User: How can a nanobody grip a largely helical surface where aromatic and aliphatic side chains lie beside charged and polar ones? The target is the HTH La-type RNA-binding domain of LHP1 from Cryptococcus neoformans var. grubii serotype A.

Target: VPNLDPLRFYVLGQVEYYFSMQNLAMDFFLRQQMDSEGWIDIAMIASFNRIKSLTPETSIVRECMILSNYLEVREDKVRLSGAESHRWVLP

Starting nanobody: QLQLVESGGGLVQAGGSMRLSCAASGSISGSIMGWHRQAPGKQRELVAAISSDATSYDDSVKGRFTISRDNTKNTVYLQMNSLKVEDTAVYYCARLSLDRSNAPDYWGQGTQVTVSS

Advisor: It has to cover nonpolar surface without leaving buried polar groups short of partners. All structures and changes in binding here are predictions, not measurements. Numbering runs sequentially along each chain, without an antibody scheme, and "the parent" means the best design so far.

User: What does D53Y/A54L/S56I do to affinity?

Advisor: Predicted affinity holds steady, so the parent stays. In CDR2, Tyr53 hydrogen-bonds to target Glu16, replacing an aspartate that sits near that like charge but bonds to target Ser68 and Asn69. Binder Leu54 keeps target Phe9 and loses Leu4, while Ile56 adds target Pro6. The pose shifts, and binder Thr55 loses its backbone bonds to target Pro2 and Leu4, so gains and losses may cancel.

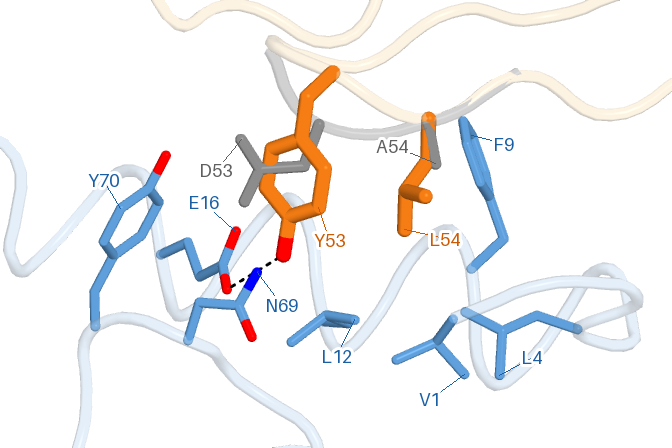
D53Y/A54L near target Phe9, Glu16 and Tyr70, with the old binder overlaid on the new pose, old side chains gray, new ones orange and target residues blue. In every panel, a dashed line is a polar contact in that particular model; the description keeps to bonds found in a majority of the models.

User: How does I32V/D53G stack up against the parent?

Advisor: Behind it in predicted binding. Valine shortens the CDR1 side chain resting on target Phe9 and Gly13, and glycine removes the one bonded to target Ser68 and Asn69. No reliable pose emerges, and neither edit can be singled out.

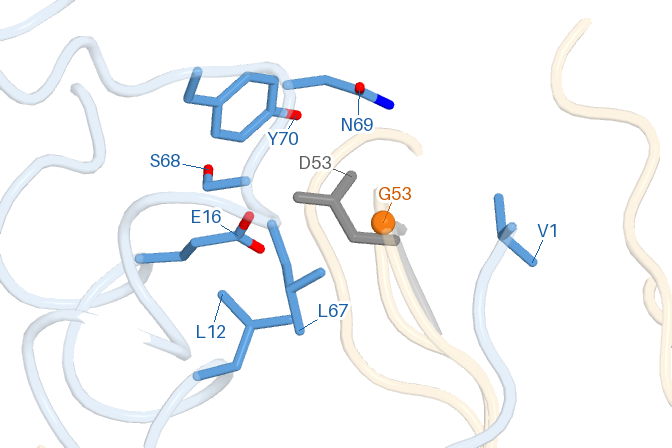
D53G beside target Glu16, Ser68, Asn69 and Tyr70.

User: True or false: D53F would outperform the parent.

Advisor: False, it is predicted to underperform. Phenylalanine removes the charge near target Glu16 but cannot replace aspartate's side-chain hydrogen bonds. That may be the cost, though the new contacts are too uncertain to read.

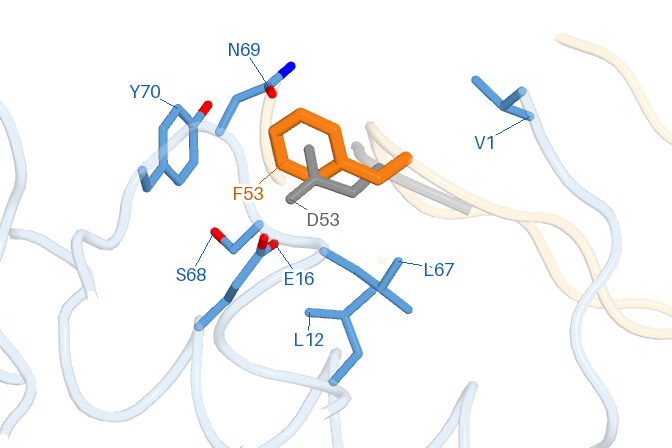
D53F beside target Glu16, Ser68, Asn69 and Tyr70.

User: So if I introduce A54L, does binding go down?

Advisor: Yes, predicted binding drops. Binder Ala54 lies against target Leu4 and Phe9, and with leucine the nanobody cannot be placed confidently. The larger group may fit the original pose poorly; its earlier tolerance comes with other edits and a shifted pose.

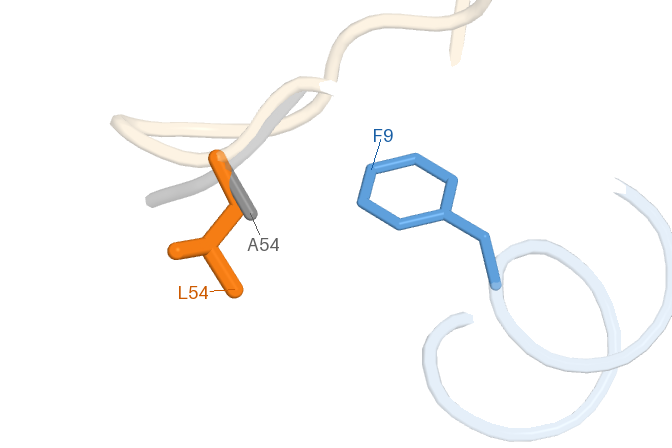
A54L near target Phe9, with the old binder overlaid on the new pose.

User: I'm curious whether A54V/S56L/D99L holds the target more firmly than the parent does.

Advisor: No, less firmly, as modelled. Binder Val54 trades target Phe9 for Leu12, Leu56 meets target Pro6 and Phe9, and Leu99 only grazes the target, like the aspartate it replaces. Binder Asp53 escapes the charge of target Glu16 but loses its bonds to Ser68 and the Asn69 backbone, which may contribute.

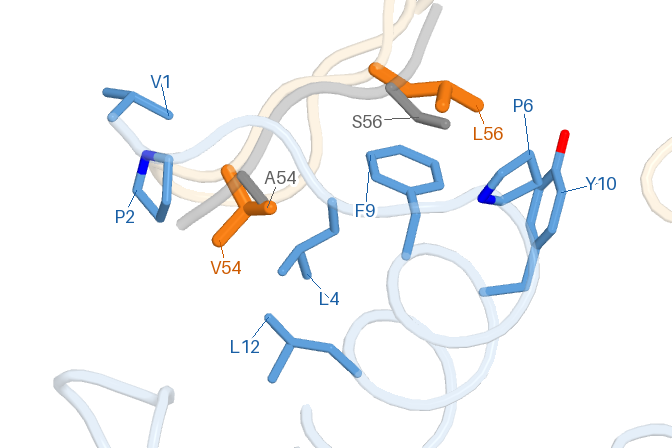
A54V/S56L among target Leu4, Pro6, Phe9 and Leu12.

User: With S56L/L98Y/A103Y, is binding tightened or loosened?

Advisor: Tightened, by the prediction, and this becomes the parent. Binder Leu56 gives up serine's bond to the target Leu4 backbone but spreads over Pro6, Phe9 and Tyr10, a nonpolar patch suited to leucine. In CDR3, Tyr98 keeps target Tyr17 and adds Gly13 and Gln14, while the backbones of binder residues 98 and 99 bond to target Arg50. Position 103 makes no lasting contact before or after. The credit belongs to the set.

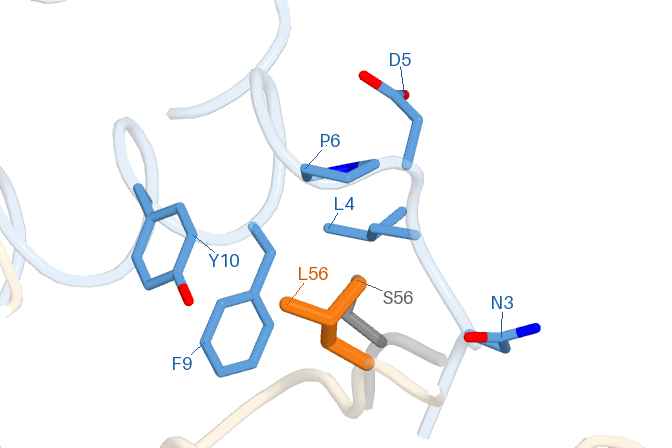
S56L against target Pro6, Phe9 and Tyr10.

User: What does S51V do to affinity?

Advisor: Nothing meaningful is predicted, so the parent stays. This CDR2 valine keeps target Phe9 and adds Gly13. Neighbouring Ser52 gains a bond to target Glu16 but leaves Tyr70, possibly an even trade.

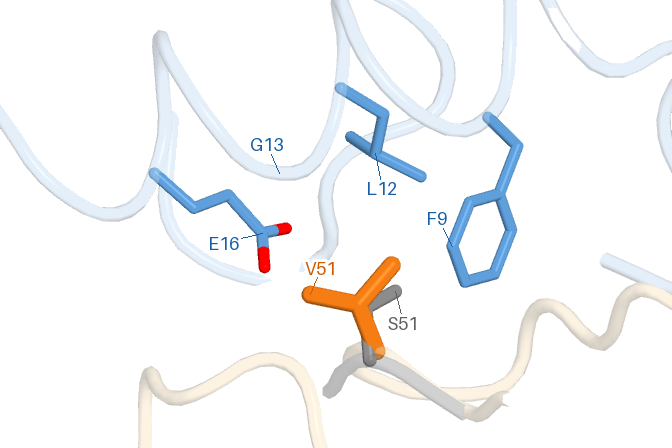
S51V near target Phe9, Leu12, Gly13 and Glu16.

User: How does G30F/S51V compare with the parent?

Advisor: Far ahead in predicted binding, and both edits carry forward. Where glycine has no stable contact, Phe30 in CDR1 lies against target Glu16, Phe19, Ser20, Tyr70 and Leu80. Binder Val51 now reaches target Leu12 as well as Phe9, and Ser52 bonds to target Glu16 and the Asn69 backbone. Since S51V alone is neutral, burying the ring probably drives the gain, though it may need the valine.

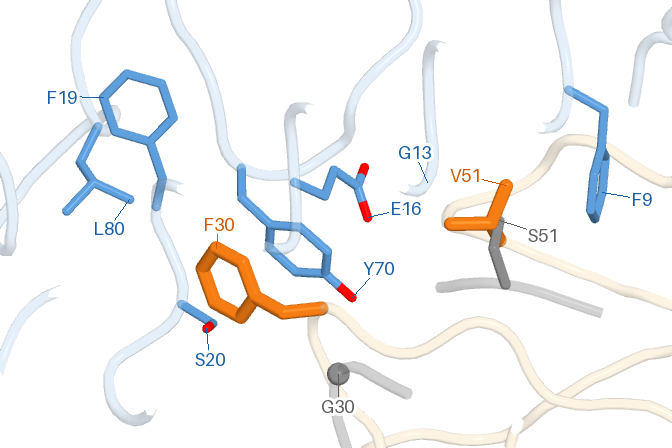
G30F/S51V with target Phe9, Phe19, Tyr70 and Leu80.

User: True or false: F30G/I32V/L96Y would outperform the parent.

Advisor: False, it is predicted to bind far more weakly. Gly30 forfeits the ring's contacts, and binder Val32 keeps target Phe9 but loses Tyr10 and Gly13. Binder Tyr96 rests on target Tyr10, which leucine only brushes, but that apparently cannot repay the lost CDR1 packing.

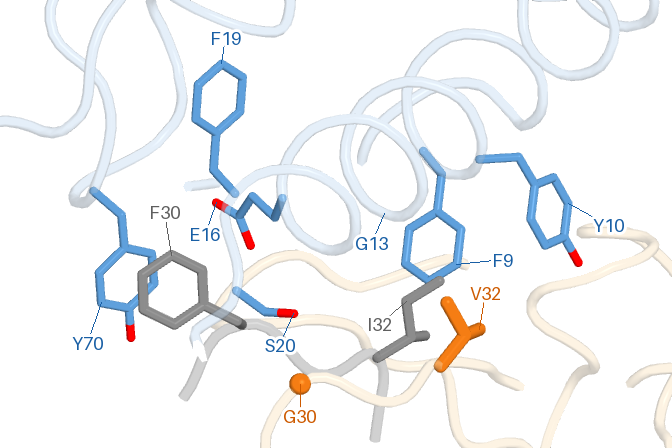
F30G/I32V near target Phe9, Tyr10, Phe19 and Tyr70.

User: So if I introduce A54Y/S101L/N102V, does binding go down?

Advisor: Yes, predicted binding drops sharply. Binder Tyr54 extends beyond target Leu4 to Pro2, Leu12 and Leu67. Binder Leu101 swaps a glancing contact with target Arg50 for the target's Tyr10 and Leu54, while Val102 loses asparagine's contact with that tyrosine. Given the added packing, the contacts do not explain so large a fall.

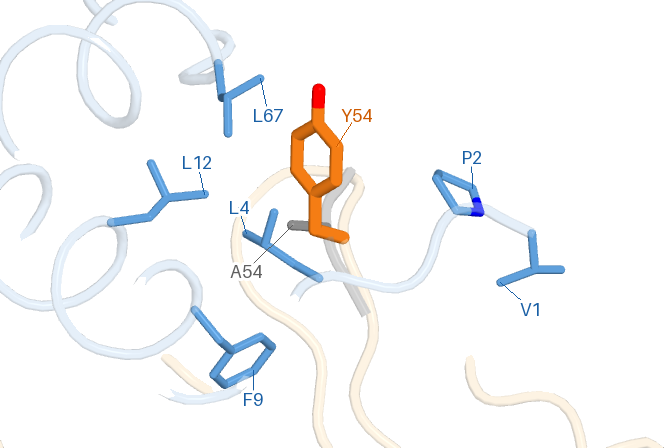
A54Y among target Pro2, Leu4, Leu12 and Leu67.

User: I'm curious whether V51S leaves the target bound more firmly.

Advisor: No, far less firmly, as computed. Serine keeps target Phe9 but loses Leu12, binder Phe30 slips off target Phe19 and Leu80, and binder Asp53 again approaches target Glu16. Valine thus matters greatly with Phe30 present and little without it, suggesting that it helps seat the ring.

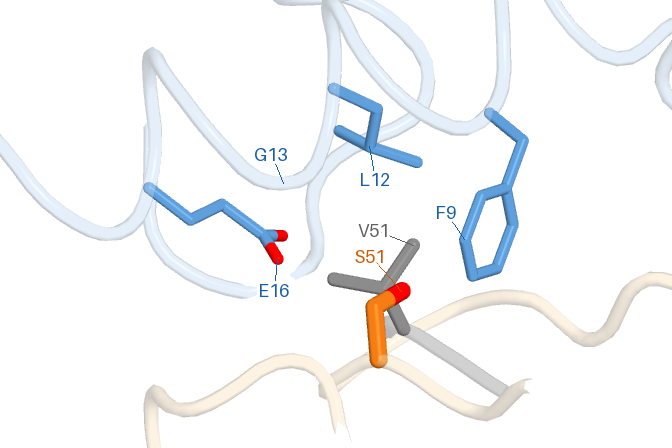
V51S near target Phe9, Leu12, Gly13 and Glu16.

User: With F30L/Y98V/R100Y, is binding tightened or loosened?

Advisor: Seemingly neither, in the prediction, so the parent stays. Binder Leu30 retains target Glu16, Ser20 and Tyr70 but misses Phe19 and Leu80. In CDR3, Val98 touches target Gln14 and Tyr17, Tyr100 skims target Arg50, and Arg95 gains a bond to target Gln22. These gains could mask a cost at position 30.

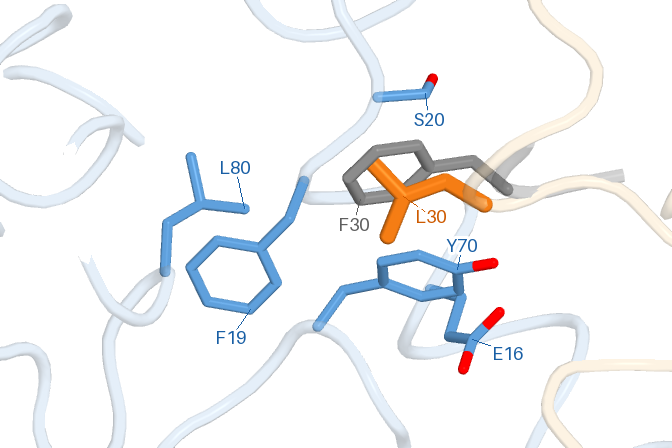
F30L with target Glu16, Phe19, Ser20, Tyr70 and Leu80.

User: What does N102I do to affinity?

Advisor: It lowers predicted affinity slightly. Isoleucine lies against target Tyr10 just as asparagine does, and binder Tyr98 gains a bond to the target Gly13 backbone. The contacts leave this small loss unexplained.

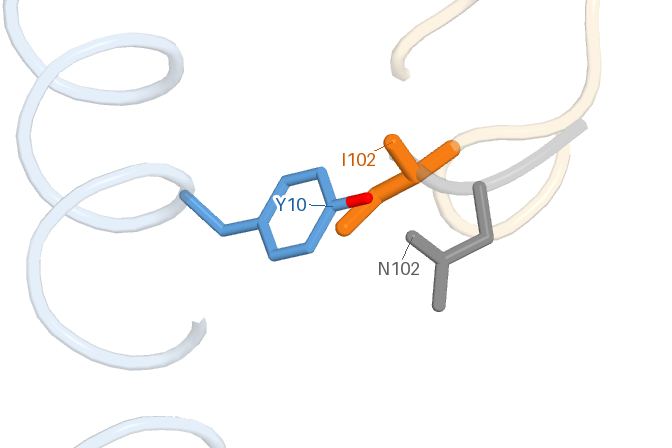
N102I beside target Tyr10.

User: How does Y98V stack up against the parent?

Advisor: Slightly ahead in predicted binding, so it is kept. The parent's Tyr98 now rests only on target Tyr17, whereas valine also meets Gln14 and bonds through its backbone to target Arg50. The compact side chain may let the loop settle closer.

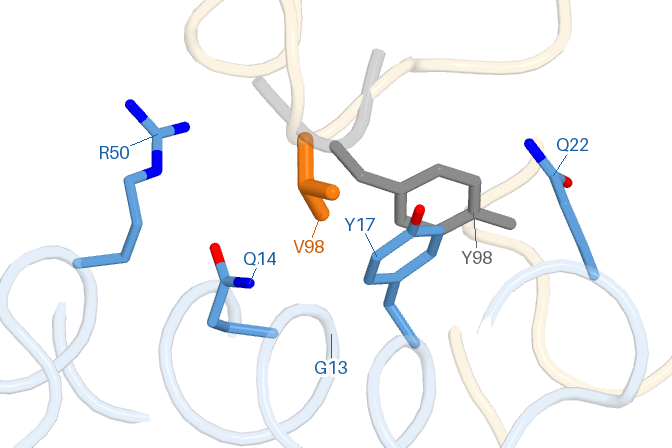
Y98V near target Gln14, Tyr17 and Arg50.

User: True or false: S52L/D53H would outperform the parent.

Advisor: False, it is expected to bind more weakly. Binder His53 adds bonds to target Glu16 and Ser68. Binder Leu52 bonds to Glu16 through its backbone but lacks serine's hydroxyl and its bond to the target Asn69 backbone. Binder Phe30 also loses target Glu16 and Phe19, so disturbing the ring may outweigh the gains.

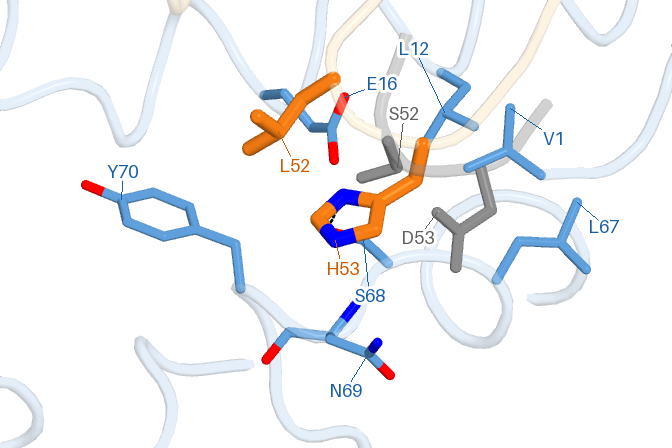
S52L/D53H beside target Glu16, Ser68, Asn69 and Tyr70.

User: So if I introduce F30G/V51S/V98L, does binding go down?

Advisor: Yes, modelled binding drops greatly. The ring's contacts vanish, binder Ser51 loses target Leu12, and Ser52 loses its bond to target Glu16. Binder Leu98 gives up target Gln14 and Arg50, touching Gln22 and bonding through its backbone to Tyr17. Earlier designs suggest that losing the Phe30 and Val51 pair is the main cost.

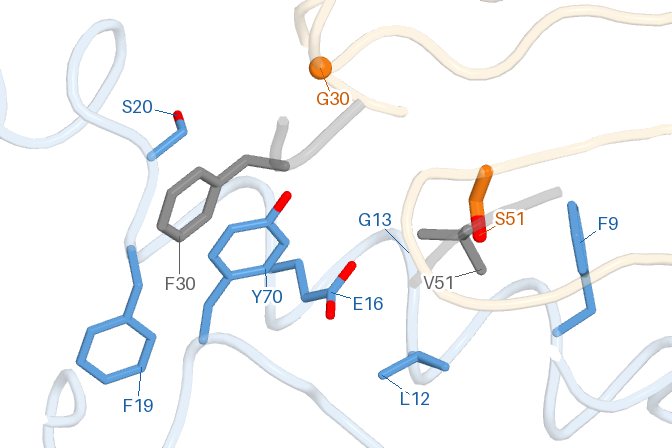
F30G/V51S near target Phe9, Leu12, Phe19 and Tyr70.

User: Which design is best overall?

Advisor: The one carrying G30F/S51V/S56L/L98V/A103Y relative to the start. Its predicted binding is far stronger, and its interface is confidently modelled.

Final nanobody: QLQLVESGGGLVQAGGSMRLSCAASGSISFSIMGWHRQAPGKQRELVAAIVSDATLYDDSVKGRFTISRDNTKNTVYLQMNSLKVEDTAVYYCARLSVDRSNYPDYWGQGTQVTVSS

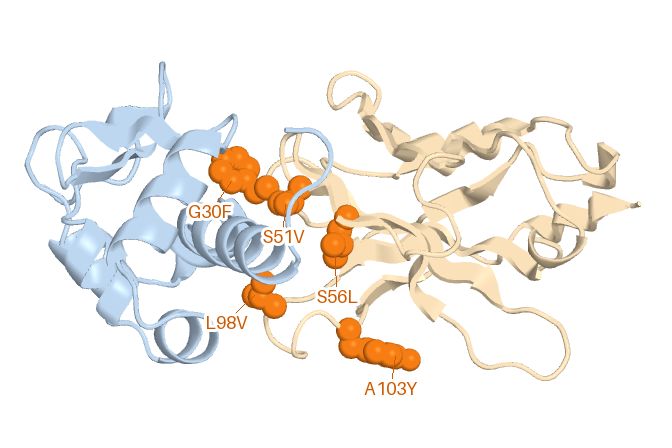
The whole final complex, with the target pale blue, the binder pale orange and side chains differing from the start as orange spheres.

User: What does this target want from a binder?

Advisor: Above all, the predictions favor a cooperating pair: phenylalanine at binder position 30 against target Phe19, Tyr70 and Leu80, and valine at 51 against target Phe9 and Leu12. Leucine at 30 is tolerated, at least alongside other edits. Binder Ile32 and Leu56 extend the nonpolar cover around target Phe9, though neither is tested alone, and compact Val98 is slightly preferred to tyrosine against target Gln14 and Tyr17.

At the polar edge, they favor keeping binder Ser52 and Asp53 to hydrogen-bond around target Glu16 and Asn69, Thr55 paired with the target Leu4 backbone, and a small Ala54. They argue against glycine at 30, serine at 51 when Phe30 is present, phenylalanine at 53, and aliphatic replacements for binder Asn102. No design that enlarges position 54 improves predicted binding, even when it touches more of the target.